# Tuning an antibody Fv against translation initiation factor 1A

The target was translation initiation factor 1A, a small protein that helps the ribosome begin protein synthesis. The site lay mostly on its β-strands, where charged and hydrophobic side chains sat close together.

Target sequence: MEIEEIRIRYPEKDEVIGIVEEKLGGAHFRVACTDGKVRLCRIPGAKKRDLWIDLDMVVLVKPWELQPDERGDIVMKYNEQQVRELKRKKLLD

Starting Fv: VH: EVQLLESGGRLVQPGGSLTLSCAASGFTVSKHRMSWLRQAPGKGLEWVSGIFRVFGFPYYAASVKGRFTISRDNSKNTLYLQMNSLTADDTAVYYCAKESSSDDSGDSFDYWGQGTLVTVSS VL: DIQMTQSPSTLSASVGDRVNITCRASQSVEDFLAWYQQKPGKAPKFLMYKGSTLQTGVPSRFSGSGSGTEFTLTISSLQPDDFATYYCQHSLGTKTTFGQGTKVEIK

Structure prediction before any mutation:
């Protein structure tokens, strides 16, 4: 049993958890978000971040200011341990 | 072999209701984004409604929102479209379609059913 | 919503002709554009996606070009099987729209 707390980035007020619904090509992803919205998302600075995103991964999304219900940036992905913690905290079903 | 088979199209009176079905084989409906599209006689293609795979969130064209309900029954591998408050503008051949599985295909539809005709007339 | 406009609406051509069909989007769809072929009484057939990538089984005489707001479908040497109506569709975003169609008729 770990004696340390699981390190996890929780959503800020302007962020939402989502699951990758679809890969659209060209570093575009459709993400089904826990707030009931489905957003077209990109990895910001994709060349700089080196994030590998695939179907069904749990990700943190920051909706765009201009089209917050339709567009967003993928901030990070969660690993399996982090996903279990999100579910325990009722932030993800 | 992927197949989609629509059924339930018929003549209905204005204000009436109708449910369309789309039986799928050769793939699992819940593993793909699915849509209904329609084509009025002599007119072009119009997307009507879709359902996402992960949470099953439905979404609708403005022309049908509030009147139509898309749903799926994963145990029957079947897609449905419940249509209420029908008007003559809803007269069309209705197609169900599977979103393409290719990573680069975007929101395109690689398999379509043969269509089922809905006629709304007094 | 993104509006898709095709030109021409109708095109008369002979077997062997080179034909071009243009599709314009009201705002950039990047390269997320698909083309479909439809014959009377039949469901649409998926021809190509990503503006230029041919679906399996589509003859090489079909090609696509463009990005952003303007796309072109080209048939390099029209065959009898190619007389049909062609539709473009933007494939970016959740609420997709189609062009109004281009009917390719025998001259």
């Amino acid at each position: 049993m770990e004696i340390e707390e699981i390190r996890i980035r929780y959503p800020e007020k302007d962020e939402v958890i989502g699951i990758v619904e679809e890969k659209l090509g060209g570093a575009h992803f459709r993400v089904a978000c826990t707030d009931g919205k489905v957003r077209l998302c990109r990895i910001p600075g994709a060349k700089k971040r080196d994030l590998w995103i695939d179907l069904d991964m749990v990700v943190l999304v920051k909706p765009w200011e201009l089209q917050p219900d339709e567009r967003g940036d993928i901030v990070m992905k969660y690993n399996e341990q982090q996903v279990r913690e999100l579910k325990r905290k009722k932030l993800l079903d | 072999e992927v197949q989609l088979l629509e059924s339930g199209g018929r003549l209905v009176q204005p204000g009436g209701s109708l449910t369309l079905s789309c039986a799928a084989s050769g793939f699992t409906v819940s593993k793909h984004r699915m849509s209904w599209l329609r084509q009025a006689p002599g007119k072009g293609l119009e997307w009507v409604s879709g359902i996402f795979r992960v949470f099953g969130f439905p979404y609708y064209a403005a022309s049908v929102k509030g009147r139509f309900t898309i749903s799926r029954d994963n145990s029957k591998n079947t897609l449905y479209l419940q249509m209420n408050s029908l008007t003559a503008d809803d007269t069309a051949v209705y197609y169900c379609a599977k979103e393409s599985s290719s990573d680069d295909s975007g929101d395109s539809f690689d398999y379509w059913g043969q269509g089922t005709l809905v006629t709304v007339s007094s | 919503d993104i509006q898709m406009t095709q030109s021409p609406s109708t095109l008369s051509a002979s077997v062997g002709d080179r034909v071009n069909i243009t599709c314009r989007a009201s705002q950039s769809v990047e390269d997320f554009l698909a083309w479909y072929q439809q014959k009377p009484g039949k469901a649409p057939k998926f021809l190509m996606y990503k503006g230029s990538t041919l679906q399996t089984g589509v003859p090489s005489r079909f090609s696509g070009s463009g990005s952003g707001t303007e796309f072109t479908l080209t048939i390099s040497s029209l065959q009898p099987d190619d007389f049909a109506t062609y539709y473009c569709q933007h494939s970016l975003g959740t609420k997709t729209t189609f062009g109004q169609g281009t009917k390719v008729e025998i001259k």

All structures and binding outcomes here were predicted by computer, and none was measured. HC and LC mark the binder's heavy and light chains, each numbered sequentially. Every trial was compared with the reference, meaning the best design up to that point.

## 1. HC D107->S

In CDR-H3, HC D107 formed a salt bridge with target R30 but sat near the like charge of target E22. With serine there, the binder was predicted to bind more strongly and became the reference. Serine only grazed both residues, and HC F52 lost its packing on target R30. Relieving the repulsion apparently outweighed losing the salt bridge.

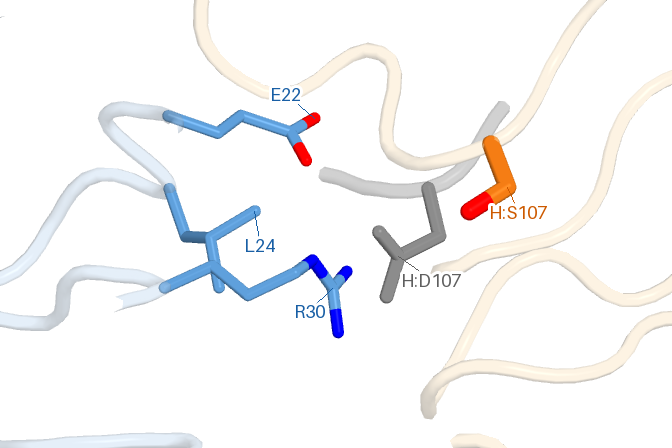
HC D107->S, with the old side chain gray, the new one orange, and target E22, L24 and R30 blue. Each close-up shows one of several predicted models, with close polar atoms joined by dashes; some don't hold up in repeat predictions, and the text doesn't count them.

## 2. LC G93->T

LC G93, in CDR-L3, lightly touched target R30. Threonine was likely a wash, so glycine stayed. The new residue made similarly faint contact, and although LC T94 gained packing on target R30, this brought no evident benefit.

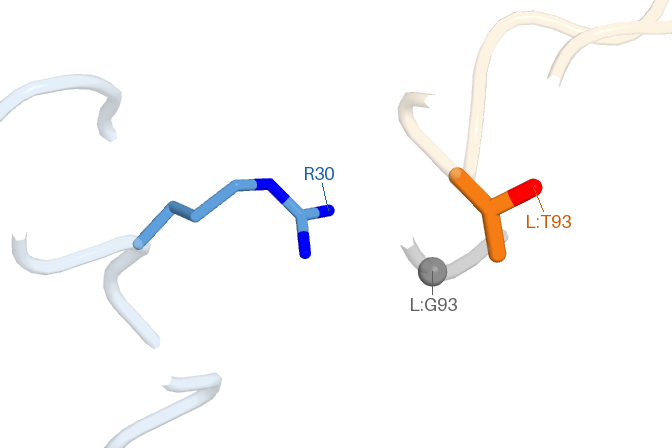
LC G93->T beside target R30.

## 3. HC R33->Y

HC R33, in CDR-H1, paired with target E22 while lying near the positive target R30. The predicted outcome of changing it to tyrosine was an improvement, which was carried forward.

Tyrosine made no steady target contact itself. However, HC F52 regained its packing on target R30, and HC Y59 now rested against target V38 and hydrogen-bonded to its backbone. Removing another conflicted charge may have let CDR-H2 settle in.

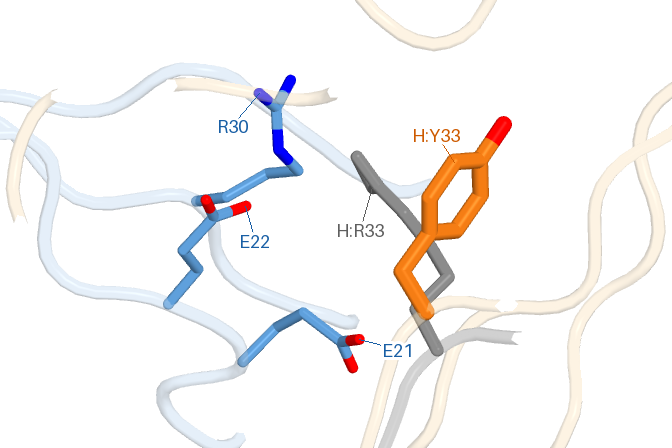
HC R33->Y with target E21, E22 and R30.

## 4. HC R53->N

In CDR-H2, HC R53 hydrogen-bonded to the backbone of target V20 and E21, packed against that glutamate and formed a salt bridge with target D56. Asparagine gave a far looser predicted binder than the reference and was dropped. The variant could not be placed reliably. Presumably a short, neutral side chain could not span arginine's network.

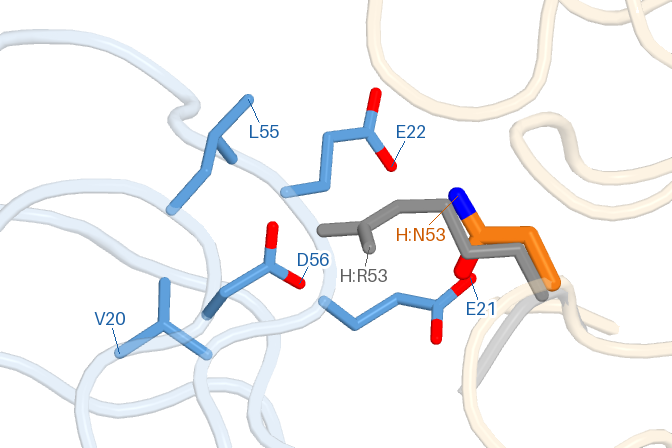
HC R53->N overlaid on the reference pose, with target V20, E21 and D56.

## 5. HC F55->Y and HC Y59->G

Both positions lay in CDR-H2. HC F55 packed against target I19 and A32, while HC Y59 held target V38 through packing and a hydrogen bond. With both changes, the binder was expected to bind much less strongly, and neither was kept.

No dependable pose emerged. Adding a hydroxyl at a hydrophobic contact or deleting the tyrosine side chain could each have hurt, but this trial could not separate them.

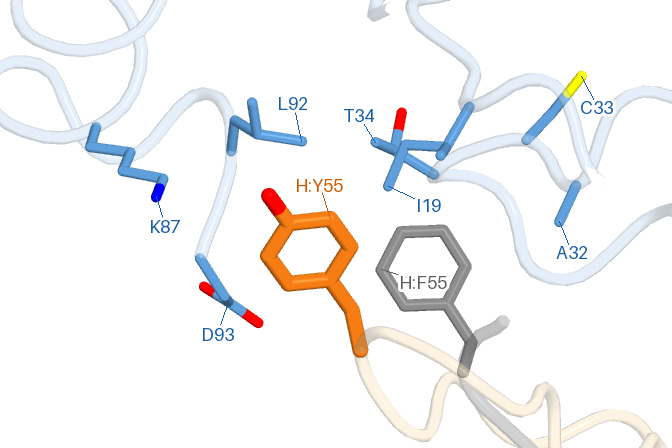
HC F55->Y among target residues including I19, A32, C33 and T34.

## 6. HC E99->S and LC S91->N

HC E99, in CDR-H3, sat near the like-charged target E22, and LC S91, in CDR-L3, brushed target R30. The pair was likely an improvement, and both changes entered the reference.

HC S99 had no steady target contact, LC N91 made a backbone hydrogen bond to target R30, and LC F32 gained packing on target L40. Reduced repulsion, the new contacts or both could explain the gain, since neither change was tested alone.

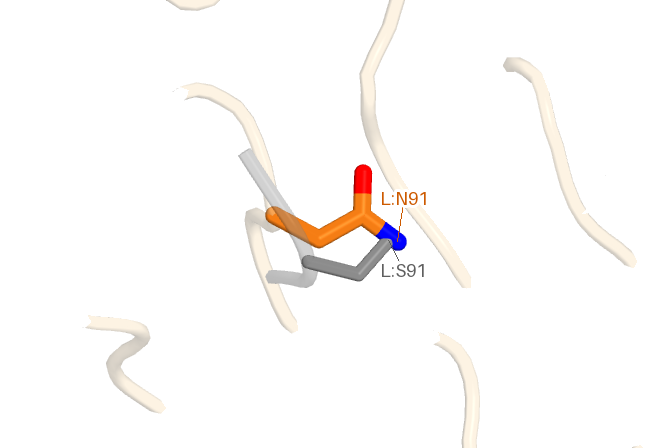
LC S91->N, with no target residue close enough to draw.

## 7. HC F55->R

Arginine replaced the ring that lay against target I19 and A32. The computed outcome was a steep decline, so phenylalanine stayed. There was no trustworthy pose to inspect, but a charged group plausibly suited this hydrophobic patch poorly.

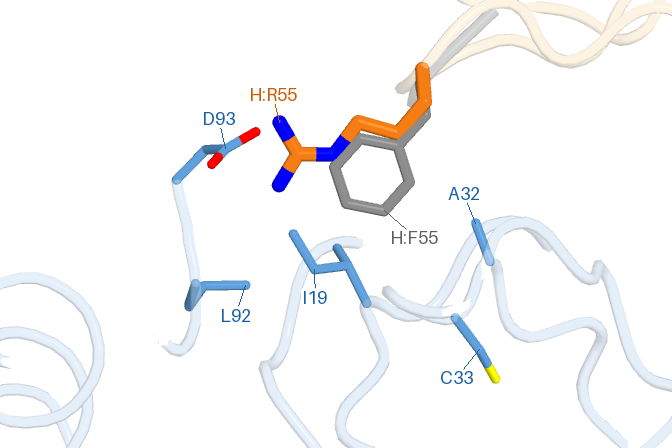
HC F55->R overlaid on the reference pose, with target I19, A32 and C33.

## 8. LC G93->D

By now, LC G93 made a backbone hydrogen bond to target R30. The aspartate variant was modelled as about as tight a binder as the reference and was not adopted. Aspartate only grazed that arginine and formed no salt bridge. HC D104 gained a backbone hydrogen bond with target K23 and packing on target L24, perhaps offsetting the lost bond.

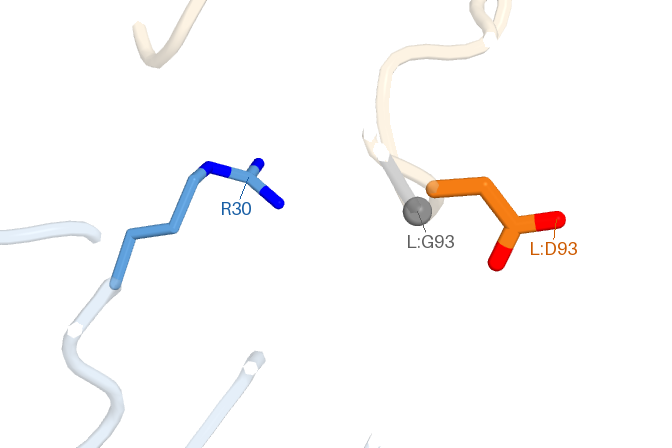
LC G93->D beside target R30.

## 9. HC Y59->R

HC Y59 leaned on target V38 and bonded to its backbone. With arginine, the binder was predicted to bind about as strongly, and tyrosine was retained. Arginine hydrogen-bonded to the backbone of target G36 instead, apparently an even trade.

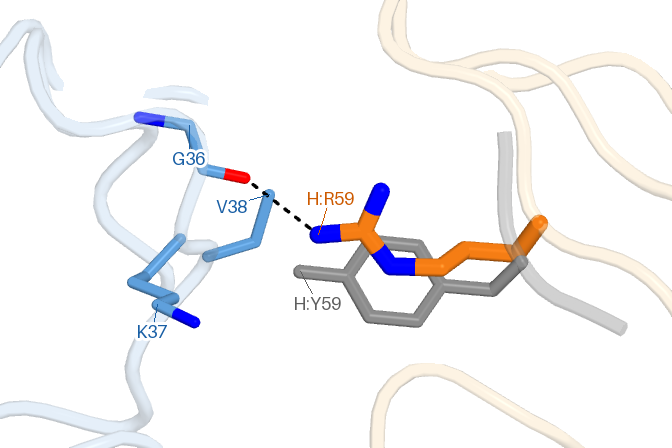
HC Y59->R with target G36, K37 and V38.

## 10. HC F55->R and LC G93->T

HC F55 covered target I19 and A32, while the LC G93 backbone bonded to target R30. This combination was likely a major setback and was discarded.

Arginine kept contact with target A32 and made a backbone hydrogen bond to target E21, but no longer packed on target I19. Threonine only brushed target R30. Elsewhere, HC V54, HC D104 and LC T94 lost contacts with target A32, G25 and V38, respectively. Arginine was the probable culprit, since it had been damaging alone, whereas threonine had been neutral in an earlier reference.

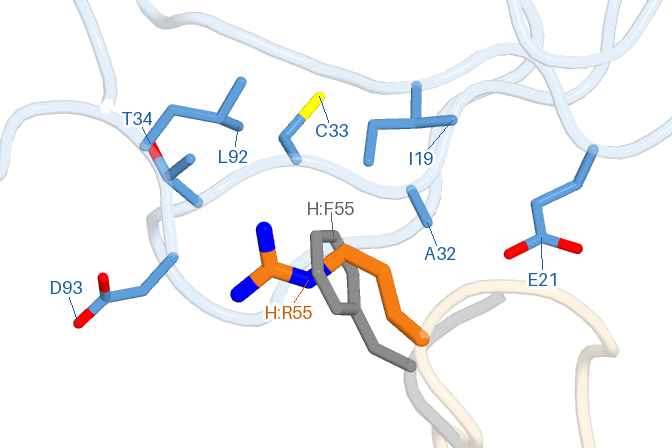
HC F55->R among target residues including I19, E21 and A32.

## 11. HC F57->G

HC F57, in CDR-H2, lay across target G36, K37 and V38. The predicted result of removing its side chain was a large decline, and the reference stood. Glycine scarcely reached target G36 and V38, and HC V54 lost its packing on target A32. Lost hydrophobic contact, and perhaps a floppier loop, could account for this.

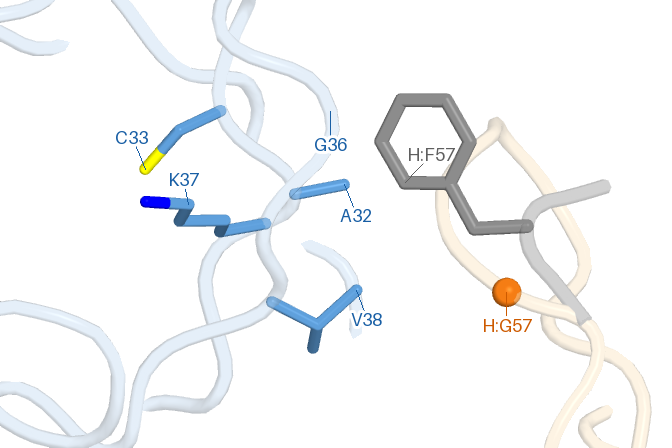
HC F57->G with target A32, G36, K37 and V38.

## 12. HC S102->A

HC S102, in CDR-H3, made only glancing contact with target K23. Alanine gave a predicted binder about as tight as the reference and was not kept. It had no steady target contact, suggesting that this position contributed little.

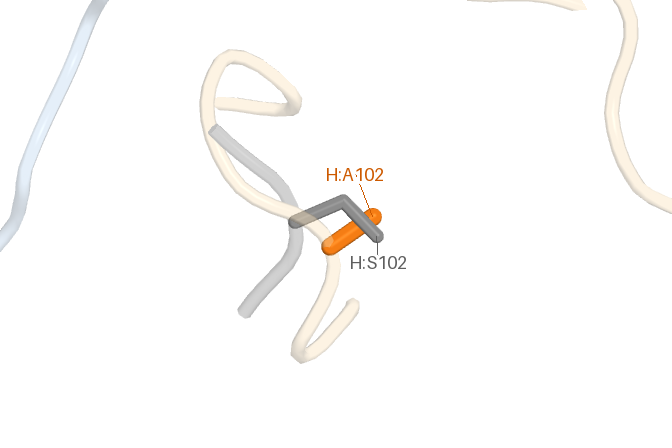
HC S102->A, with no target residue within drawing distance.

## 13. HC F57->V

Valine replaced the ring lying over target G36, K37 and V38. This binder was expected to bind about as strongly, so the reference was unchanged. Valine still packed against target V38, and HC F55 gained contact with target C33 and T34. Together with the glycine result, this suggested that the position needed some hydrophobic bulk, though not necessarily a ring.

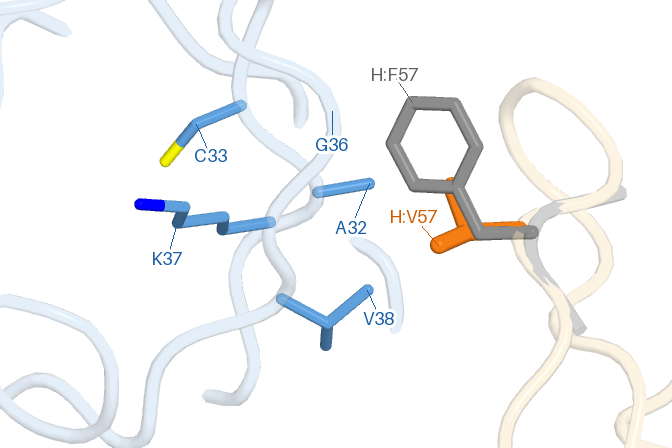
HC F57->V with target C33, G36, K37 and V38.

## 14. HC F55->K

Lysine took the place of the phenylalanine on target I19 and A32. It was likely a large setback and was rejected. Lysine formed a salt bridge with target D93 in place of the old packing. HC F57 picked up target A32, while HC D103 lost its salt bridge with target K23. The new ion pair apparently could not make up for the ring's hydrophobic contact.

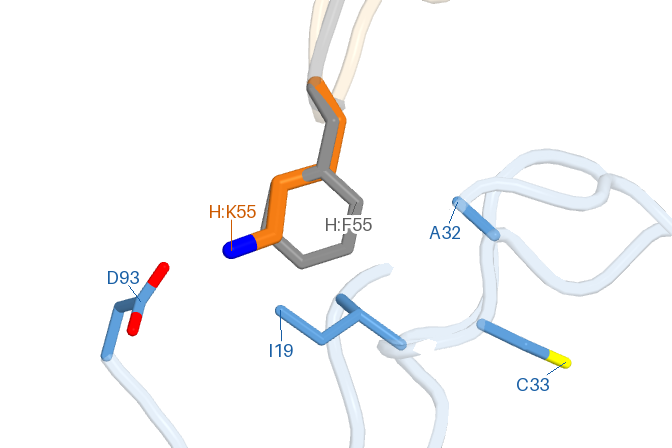
HC F55->K with target I19, A32, C33 and D93.

## 15. LC L92->V

LC L92, in CDR-L3, skimmed target R30, L40 and R71. The computed outcome with valine was essentially no change, and leucine stayed. Valine touched the same residues just as lightly, so leucine's extra length seemed unimportant.

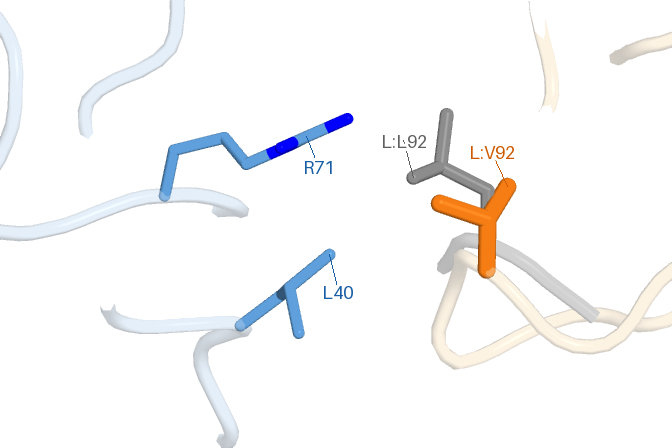
LC L92->V with target L40 and R71.

## The final design and what the target wanted

The best design was the reference from trial 6, carrying HC R33->Y, HC E99->S, HC D107->S and LC S91->N. It was predicted to bind far better than the start, with a confidently modelled interface.

Final Fv: VH: EVQLLESGGRLVQPGGSLTLSCAASGFTVSKHYMSWLRQAPGKGLEWVSGIFRVFGFPYYAASVKGRFTISRDNSKNTLYLQMNSLTADDTAVYYCAKSSSSDDSGSSFDYWGQGTLVTVSS VL: DIQMTQSPSTLSASVGDRVNITCRASQSVEDFLAWYQQKPGKAPKFLMYKGSTLQTGVPSRFSGSGSGTEFTLTISSLQPDDFATYYCQHNLGTKTTFGQGTKVEIK

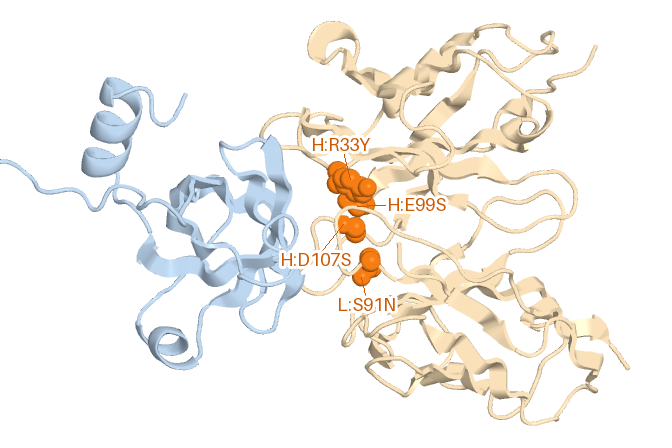
The final complex, with the target pale blue, the binder pale orange and side chains differing from the start as orange spheres.

The predictions favored an interface anchored by CDR-H2: arginine at HC 53 reaching target V20, E21 and D56, phenylalanine at HC 55 on target I19 and A32, and a hydrophobic side chain at HC 57 on target V38. HC F52 and V54 added packing, and HC D103 and LC E30 formed salt bridges with target K23 and R71, though none of these was varied. HC 59, HC 102, LC 92 and LC 93 tolerated the single changes tried.

Near the oppositely charged target E22 and R30, the predictions favored neutral residues at HC 33 and HC 107, and serine at HC 99 together with asparagine at LC 91. In the final model, HC S107 and the backbones of LC N91 and G93 held target R30 through hydrogen bonds. The things to avoid were salt bridges that came with a like-charge neighbor, a short neutral replacement for HC R53, positive charge at HC 55 and glycine at HC 57.